Interviewer: The target is spinach small ribosomal subunit protein uS8c.

Target sequence: GKDTIADIITCIRNADMNRKGTVRIVSTNITENIVKILLREGFIENARKHQERNKYFLVLTLRHRRNKKGPYLNTFHLKRVSRPGLRIYSNYQRIPRILGGMGIAILSTSRGIMTDREARLEGIGGEILCYIW

Starting minibinder: DEDAPLDPTERLHLSILIEMAEESAEEIRKSLEDAERWLDENPDRSVADSLPPPVARGASVAEQHEAFRALMRSERRVLERLERELEKARRRRQ

Designer: All structures and binding outcomes here are computed, not measured.

Interviewer: The binder's Ser24 hydrogen-bonds to target His77 and Trp133, while its loop residues Asp49 and Ser50 touch target Asn67. With Ser24 to Thr, Asp49 to Gln and Ser50 to Arg, is it less sticky?

Designer: Yes, far less, by prediction. The loop gains hydrogen bonds to the target backbone, but Thr24 loses the His77 bond, which may contribute. The starting design remains our reference.

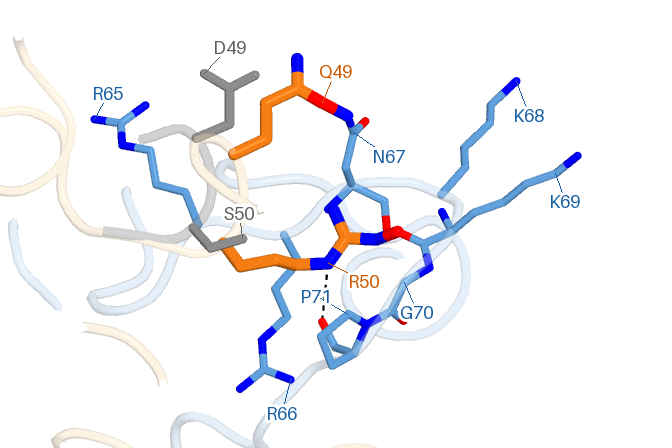
Ser50 to Arg and Asp49 to Gln near target Arg66, Asn67 and Pro71, with old side chains gray, new ones orange and target residues blue. The close-ups each come from a single predicted structure, whose polar contacts are dashed; the text follows the consensus of the predictions, so the two can differ.

Interviewer: Consider Leu39 to Ile, where the first helix grazes target Pro71. Does it raise, lower or preserve binding?

Designer: It roughly preserves predicted binding. Isoleucine also just brushes Pro71, suggesting a peripheral position. The reference keeps leucine.

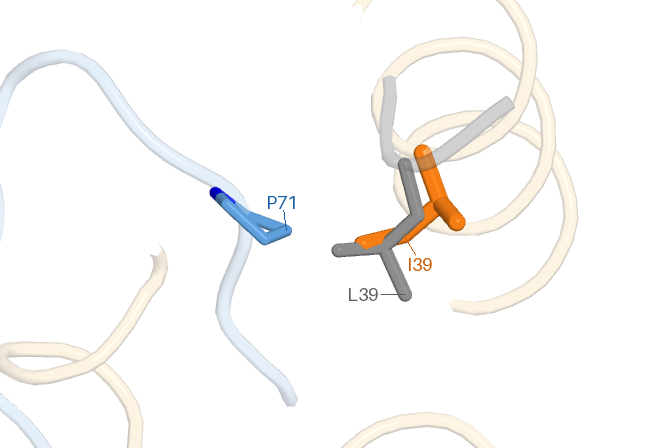
Leu39 to Ile beside target Pro71.

Interviewer: On the second helix, Met72 touches target Leu73, while Arg81 and Glu85 hydrogen-bond to target Gly100's backbone. Assume Met72 to Leu, Arg81 to Trp and Glu85 to Leu. Is binding predicted to drop?

Designer: Yes, sharply, so none is kept. The binder's placement is too uncertain to read contacts, though leucine's side chain cannot replace Glu85's hydrogen bond.

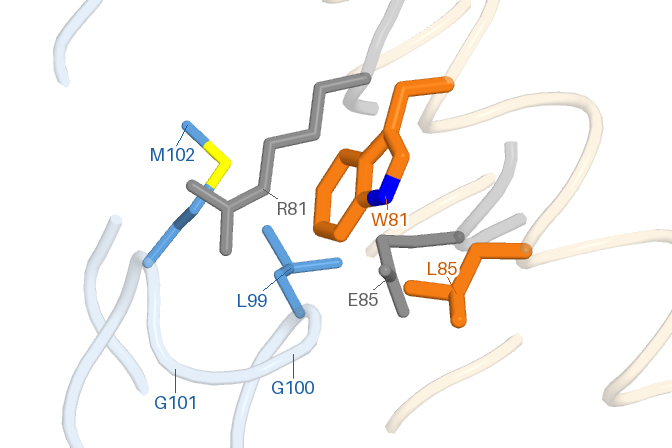
Arg81 to Trp and Glu85 to Leu near target Leu99, Gly100 and Met102.

Interviewer: Binder Trp38 lies along target Lys69, Gly70 and Pro71, and Glu85 against target Leu99 and Gly100. Are Trp38 to His and Glu85 to Leu bad news?

Designer: Yes, predicted binding falls. His38 loses tryptophan's hydrogen bond to the Lys69 backbone, and Leu85 hardly reaches Leu99. Either loss could be responsible.

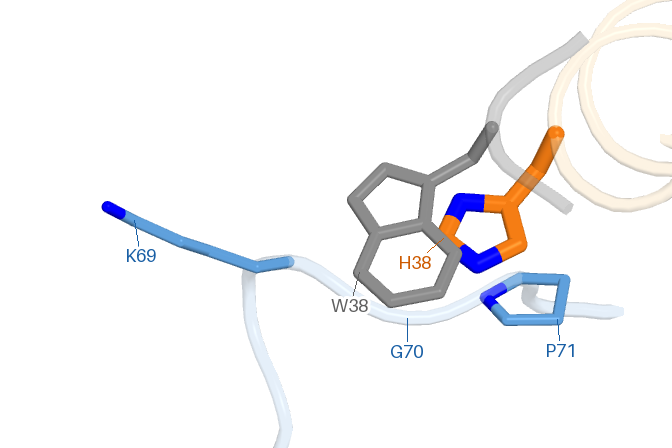
Trp38 to His beside target Lys69, Gly70 and Pro71.

Interviewer: Binder Ala4 has no lasting contact, His13 touches target Pro96 and Tyr131, and Met20 meets target Lys79, Tyr131 and Trp133. Tighter or looser after Ala4 to Glu, His13 to Asn and Met20 to Leu?

Designer: Much tighter, as modelled, making this the reference. Glu4 stays free, Asn13 touches lightly, and Leu20 keeps methionine's partners. Less flexible leucine may suit that aromatic surface, but no replacement earns the credit alone.

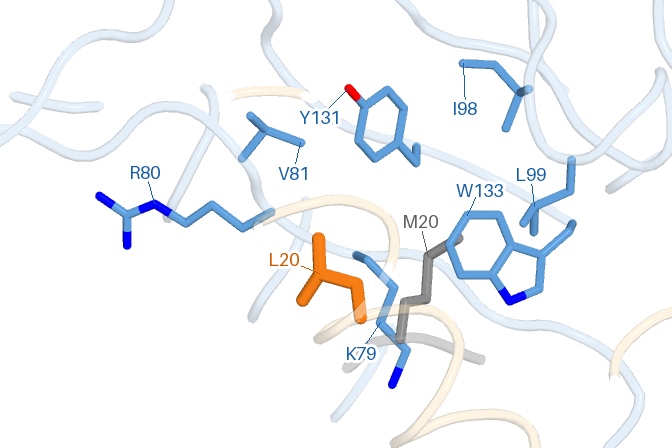
Met20 to Leu near target Lys79, Tyr131 and Trp133.

Interviewer: Asn13 now skims the target around Tyr89, and Leu20 sits on those aromatics. Is binding impaired by Asn13 to Met and Leu20 to Ile?

Designer: Yes, severely, in the prediction. Met13 reaches target Pro96 and Ile128, but Ile20 loses target Trp133, perhaps because isoleucine branches nearer the backbone.

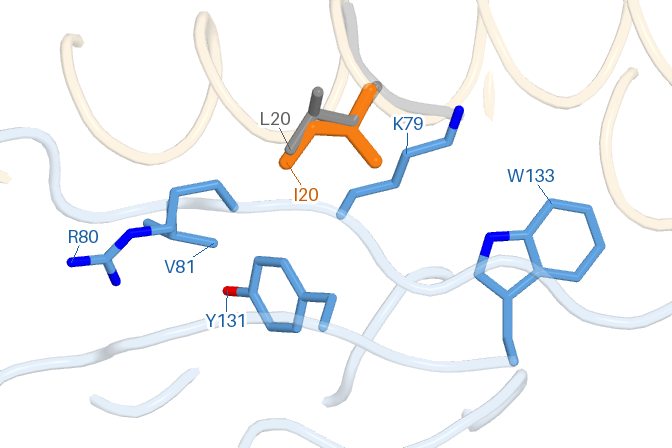
Leu20 to Ile near target Lys79, Tyr131 and Trp133.

Interviewer: Binder Asp49 hydrogen-bonds to target Asn67, and Leu82 rests on target Leu99 and Met102. Do Asp49 to Gly and Leu82 to Phe make it less sticky?

Designer: No, slightly stickier by prediction, and both join the reference. Gly49 gives up that bond, while Phe82 adds target Trp133. The aromatic packing may outweigh the loss.

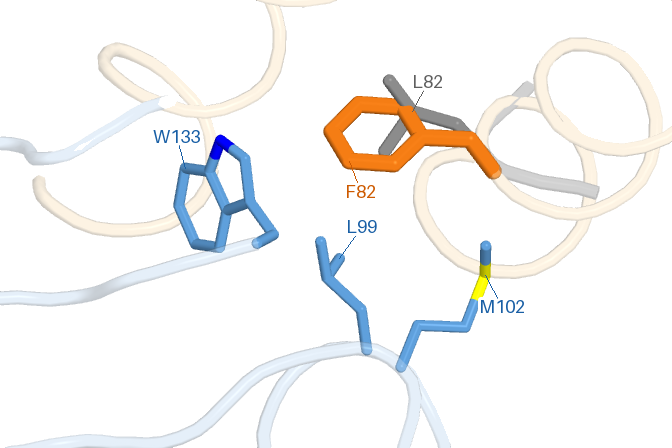
Leu82 to Phe among target Leu99, Met102 and Trp133.

Interviewer: Consider Trp38 to Phe, at the target's Lys69 loop, and Glu75 to Tyr, where glutamate touches target Thr75. Do they raise, lower or preserve binding?

Designer: They lower predicted binding. Tyr75 adds target Leu73, and Phe38 keeps its packing but, like histidine, loses the Lys69 bond. That hints at a preference for tryptophan.

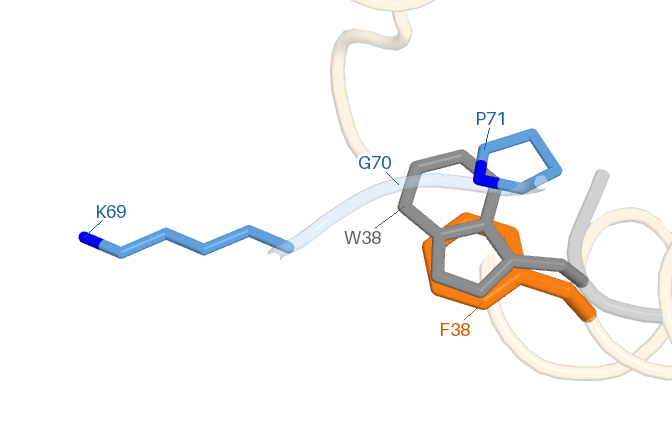
Trp38 to Phe beside target Lys69, Gly70 and Pro71.

Interviewer: Binder Glu23 forms a salt bridge with target Lys79. Ala35 grazes target Pro71, Tyr72 and Leu73, which binder Phe68 covers. Assuming Glu23 to Trp, Ala35 to Met and Phe68 to Leu, is a drop predicted?

Designer: Yes, a large one. Met35 settles against that stretch, but Leu68 retains only Pro71, and Trp23 sacrifices the salt bridge. Those losses probably dominate.

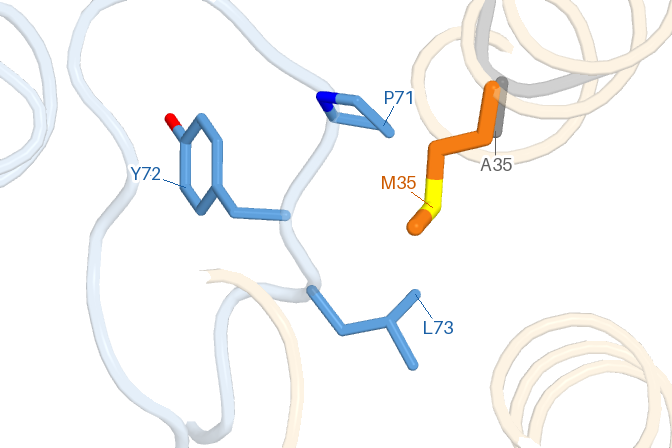
Ala35 to Met beside target Pro71, Tyr72 and Leu73.

Interviewer: Binder Leu86 only brushes target Leu99. Is Leu86 to Trp bad news?

Designer: Yes, very bad for predicted binding. Trp86 merely grazes target Ile98, and binder Leu17 loses target Leu99. The bulk may disturb neighboring packing.

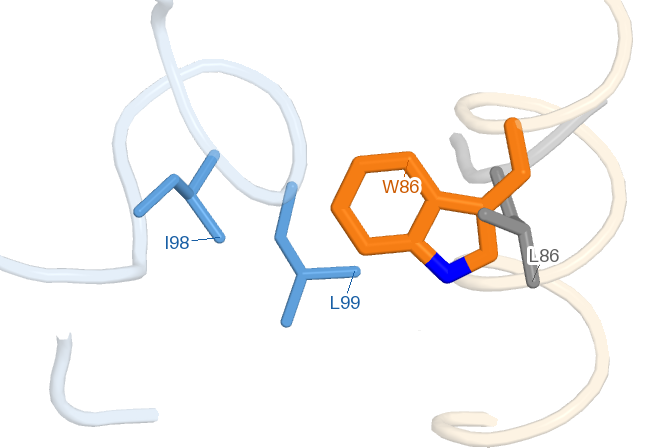
Leu86 to Trp near target Ile98 and Leu99.

Interviewer: In this reference, Asn13 hydrogen-bonds to target Tyr89's backbone, while Pro53 and Leu86 skim target Arg65 and Leu99, respectively. Tighter or looser after Asn13 to Met, Pro53 to Asp and Leu86 to Trp?

Designer: Far looser, as modelled. Met13 trades its bond for packing, Asp53 and Trp86 find no stable partner, and binder Leu20 loses target Tyr131 and Trp133. Trp86 alone might explain the decline.

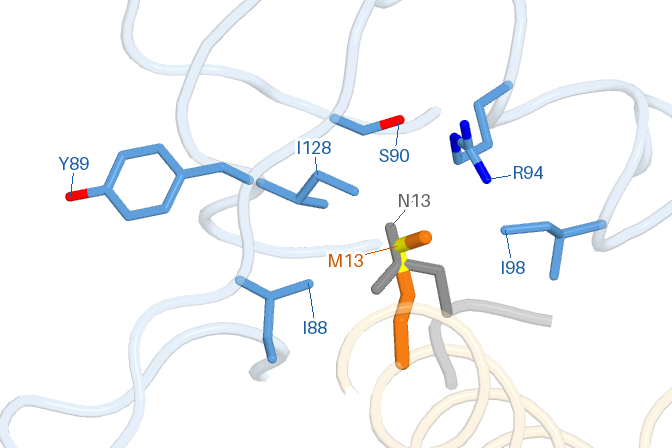
Asn13 to Met near target Ile88, Tyr89, Arg94 and Ile98.

Interviewer: On the second helix, Val78 scarcely reaches target Met102. Is binding impaired by Val78 to Trp?

Designer: No, predicted binding is slightly enhanced, and this becomes the reference. Trp78 lies against target Met102 and Trp133, probably filling space that valine leaves open.

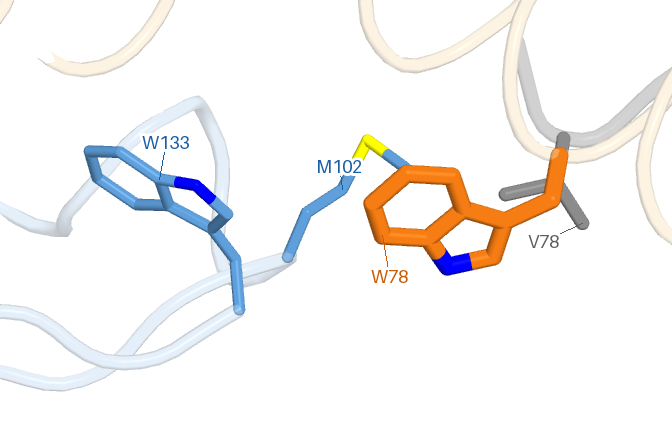
Val78 to Trp beside target Met102 and Trp133.

Interviewer: Binder Ser24 still bonds to target His77 and Trp133, while Glu63 and Ser74 lack consistent target contacts. Less sticky with Ser24 to Thr, Glu63 to Gln and Ser74 to Ala?

Designer: Yes, by prediction. Thr24 keeps the packing without the hydrogen bonds. Both threonine designs lose the His77 bond, so the extra methyl may misalign the hydroxyl.

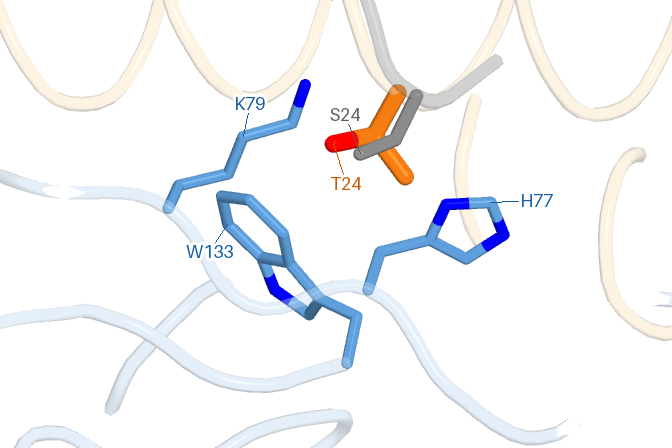
Ser24 to Thr near target His77, Lys79 and Trp133.

Interviewer: Binder Leu17 contacts target Leu99, Tyr131 and Trp133, Ile28 meets target His77, and Met72 meets target Leu73. Consider Leu17 to Ser, Ile28 to Ser and Met72 to Trp. Is binding raised, lowered or preserved?

Designer: Lowered, in the prediction. Ser17 retains only Tyr131, Ser28 makes glancing contact, and Trp72 gains no partner. The small polar serines probably leave hydrophobic surface uncovered.

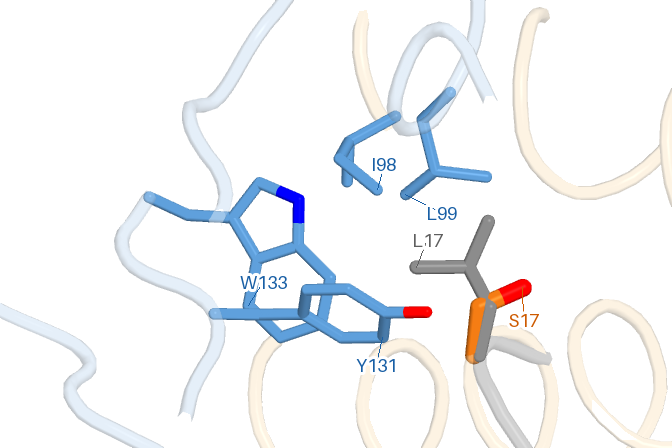
Leu17 to Ser near target Leu99, Tyr131 and Trp133.

Interviewer: Which design comes out best?

Designer: The one carrying Ala4 to Glu, His13 to Asn, Met20 to Leu, Asp49 to Gly, Val78 to Trp and Leu82 to Phe. It is predicted to bind far better than the start, with a confidently modelled interface.

Final sequence: DEDEPLDPTERLNLSILIELAEESAEEIRKSLEDAERWLDENPDRSVAGSLPPPVARGASVAEQHEAFRALMRSERRWLERFERELEKARRRRQ

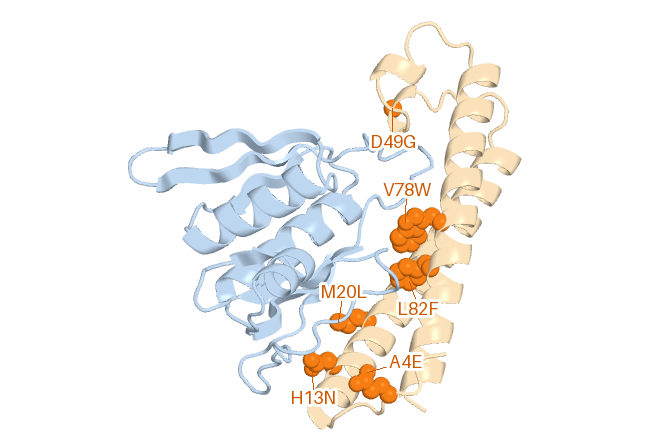
The final complex, with the target pale blue, the binder pale orange and replaced side chains as orange spheres.

Interviewer: What does this target want from a binder?

Designer: The predictions favor hydrophobic cover over target Leu99, Met102, Tyr131 and Trp133, supplied by binder leucines at 17 and 20 and aromatics at 78 and 82. The binder's Trp38 and Phe68 rings hold the target loop around Pro71.

They also favor well-placed polar binder groups: Asn13 for target Tyr89's backbone, Ser24 for target His77 and Trp133, and glutamates facing target Lys79 and Arg94.

They argue against tryptophan at binder position 86. Less certainly, since these replacements come in combinations, they disfavor methionine at 13, serine at 17, isoleucine at 20, threonine at 24, smaller rings at 38 and leucine at 85.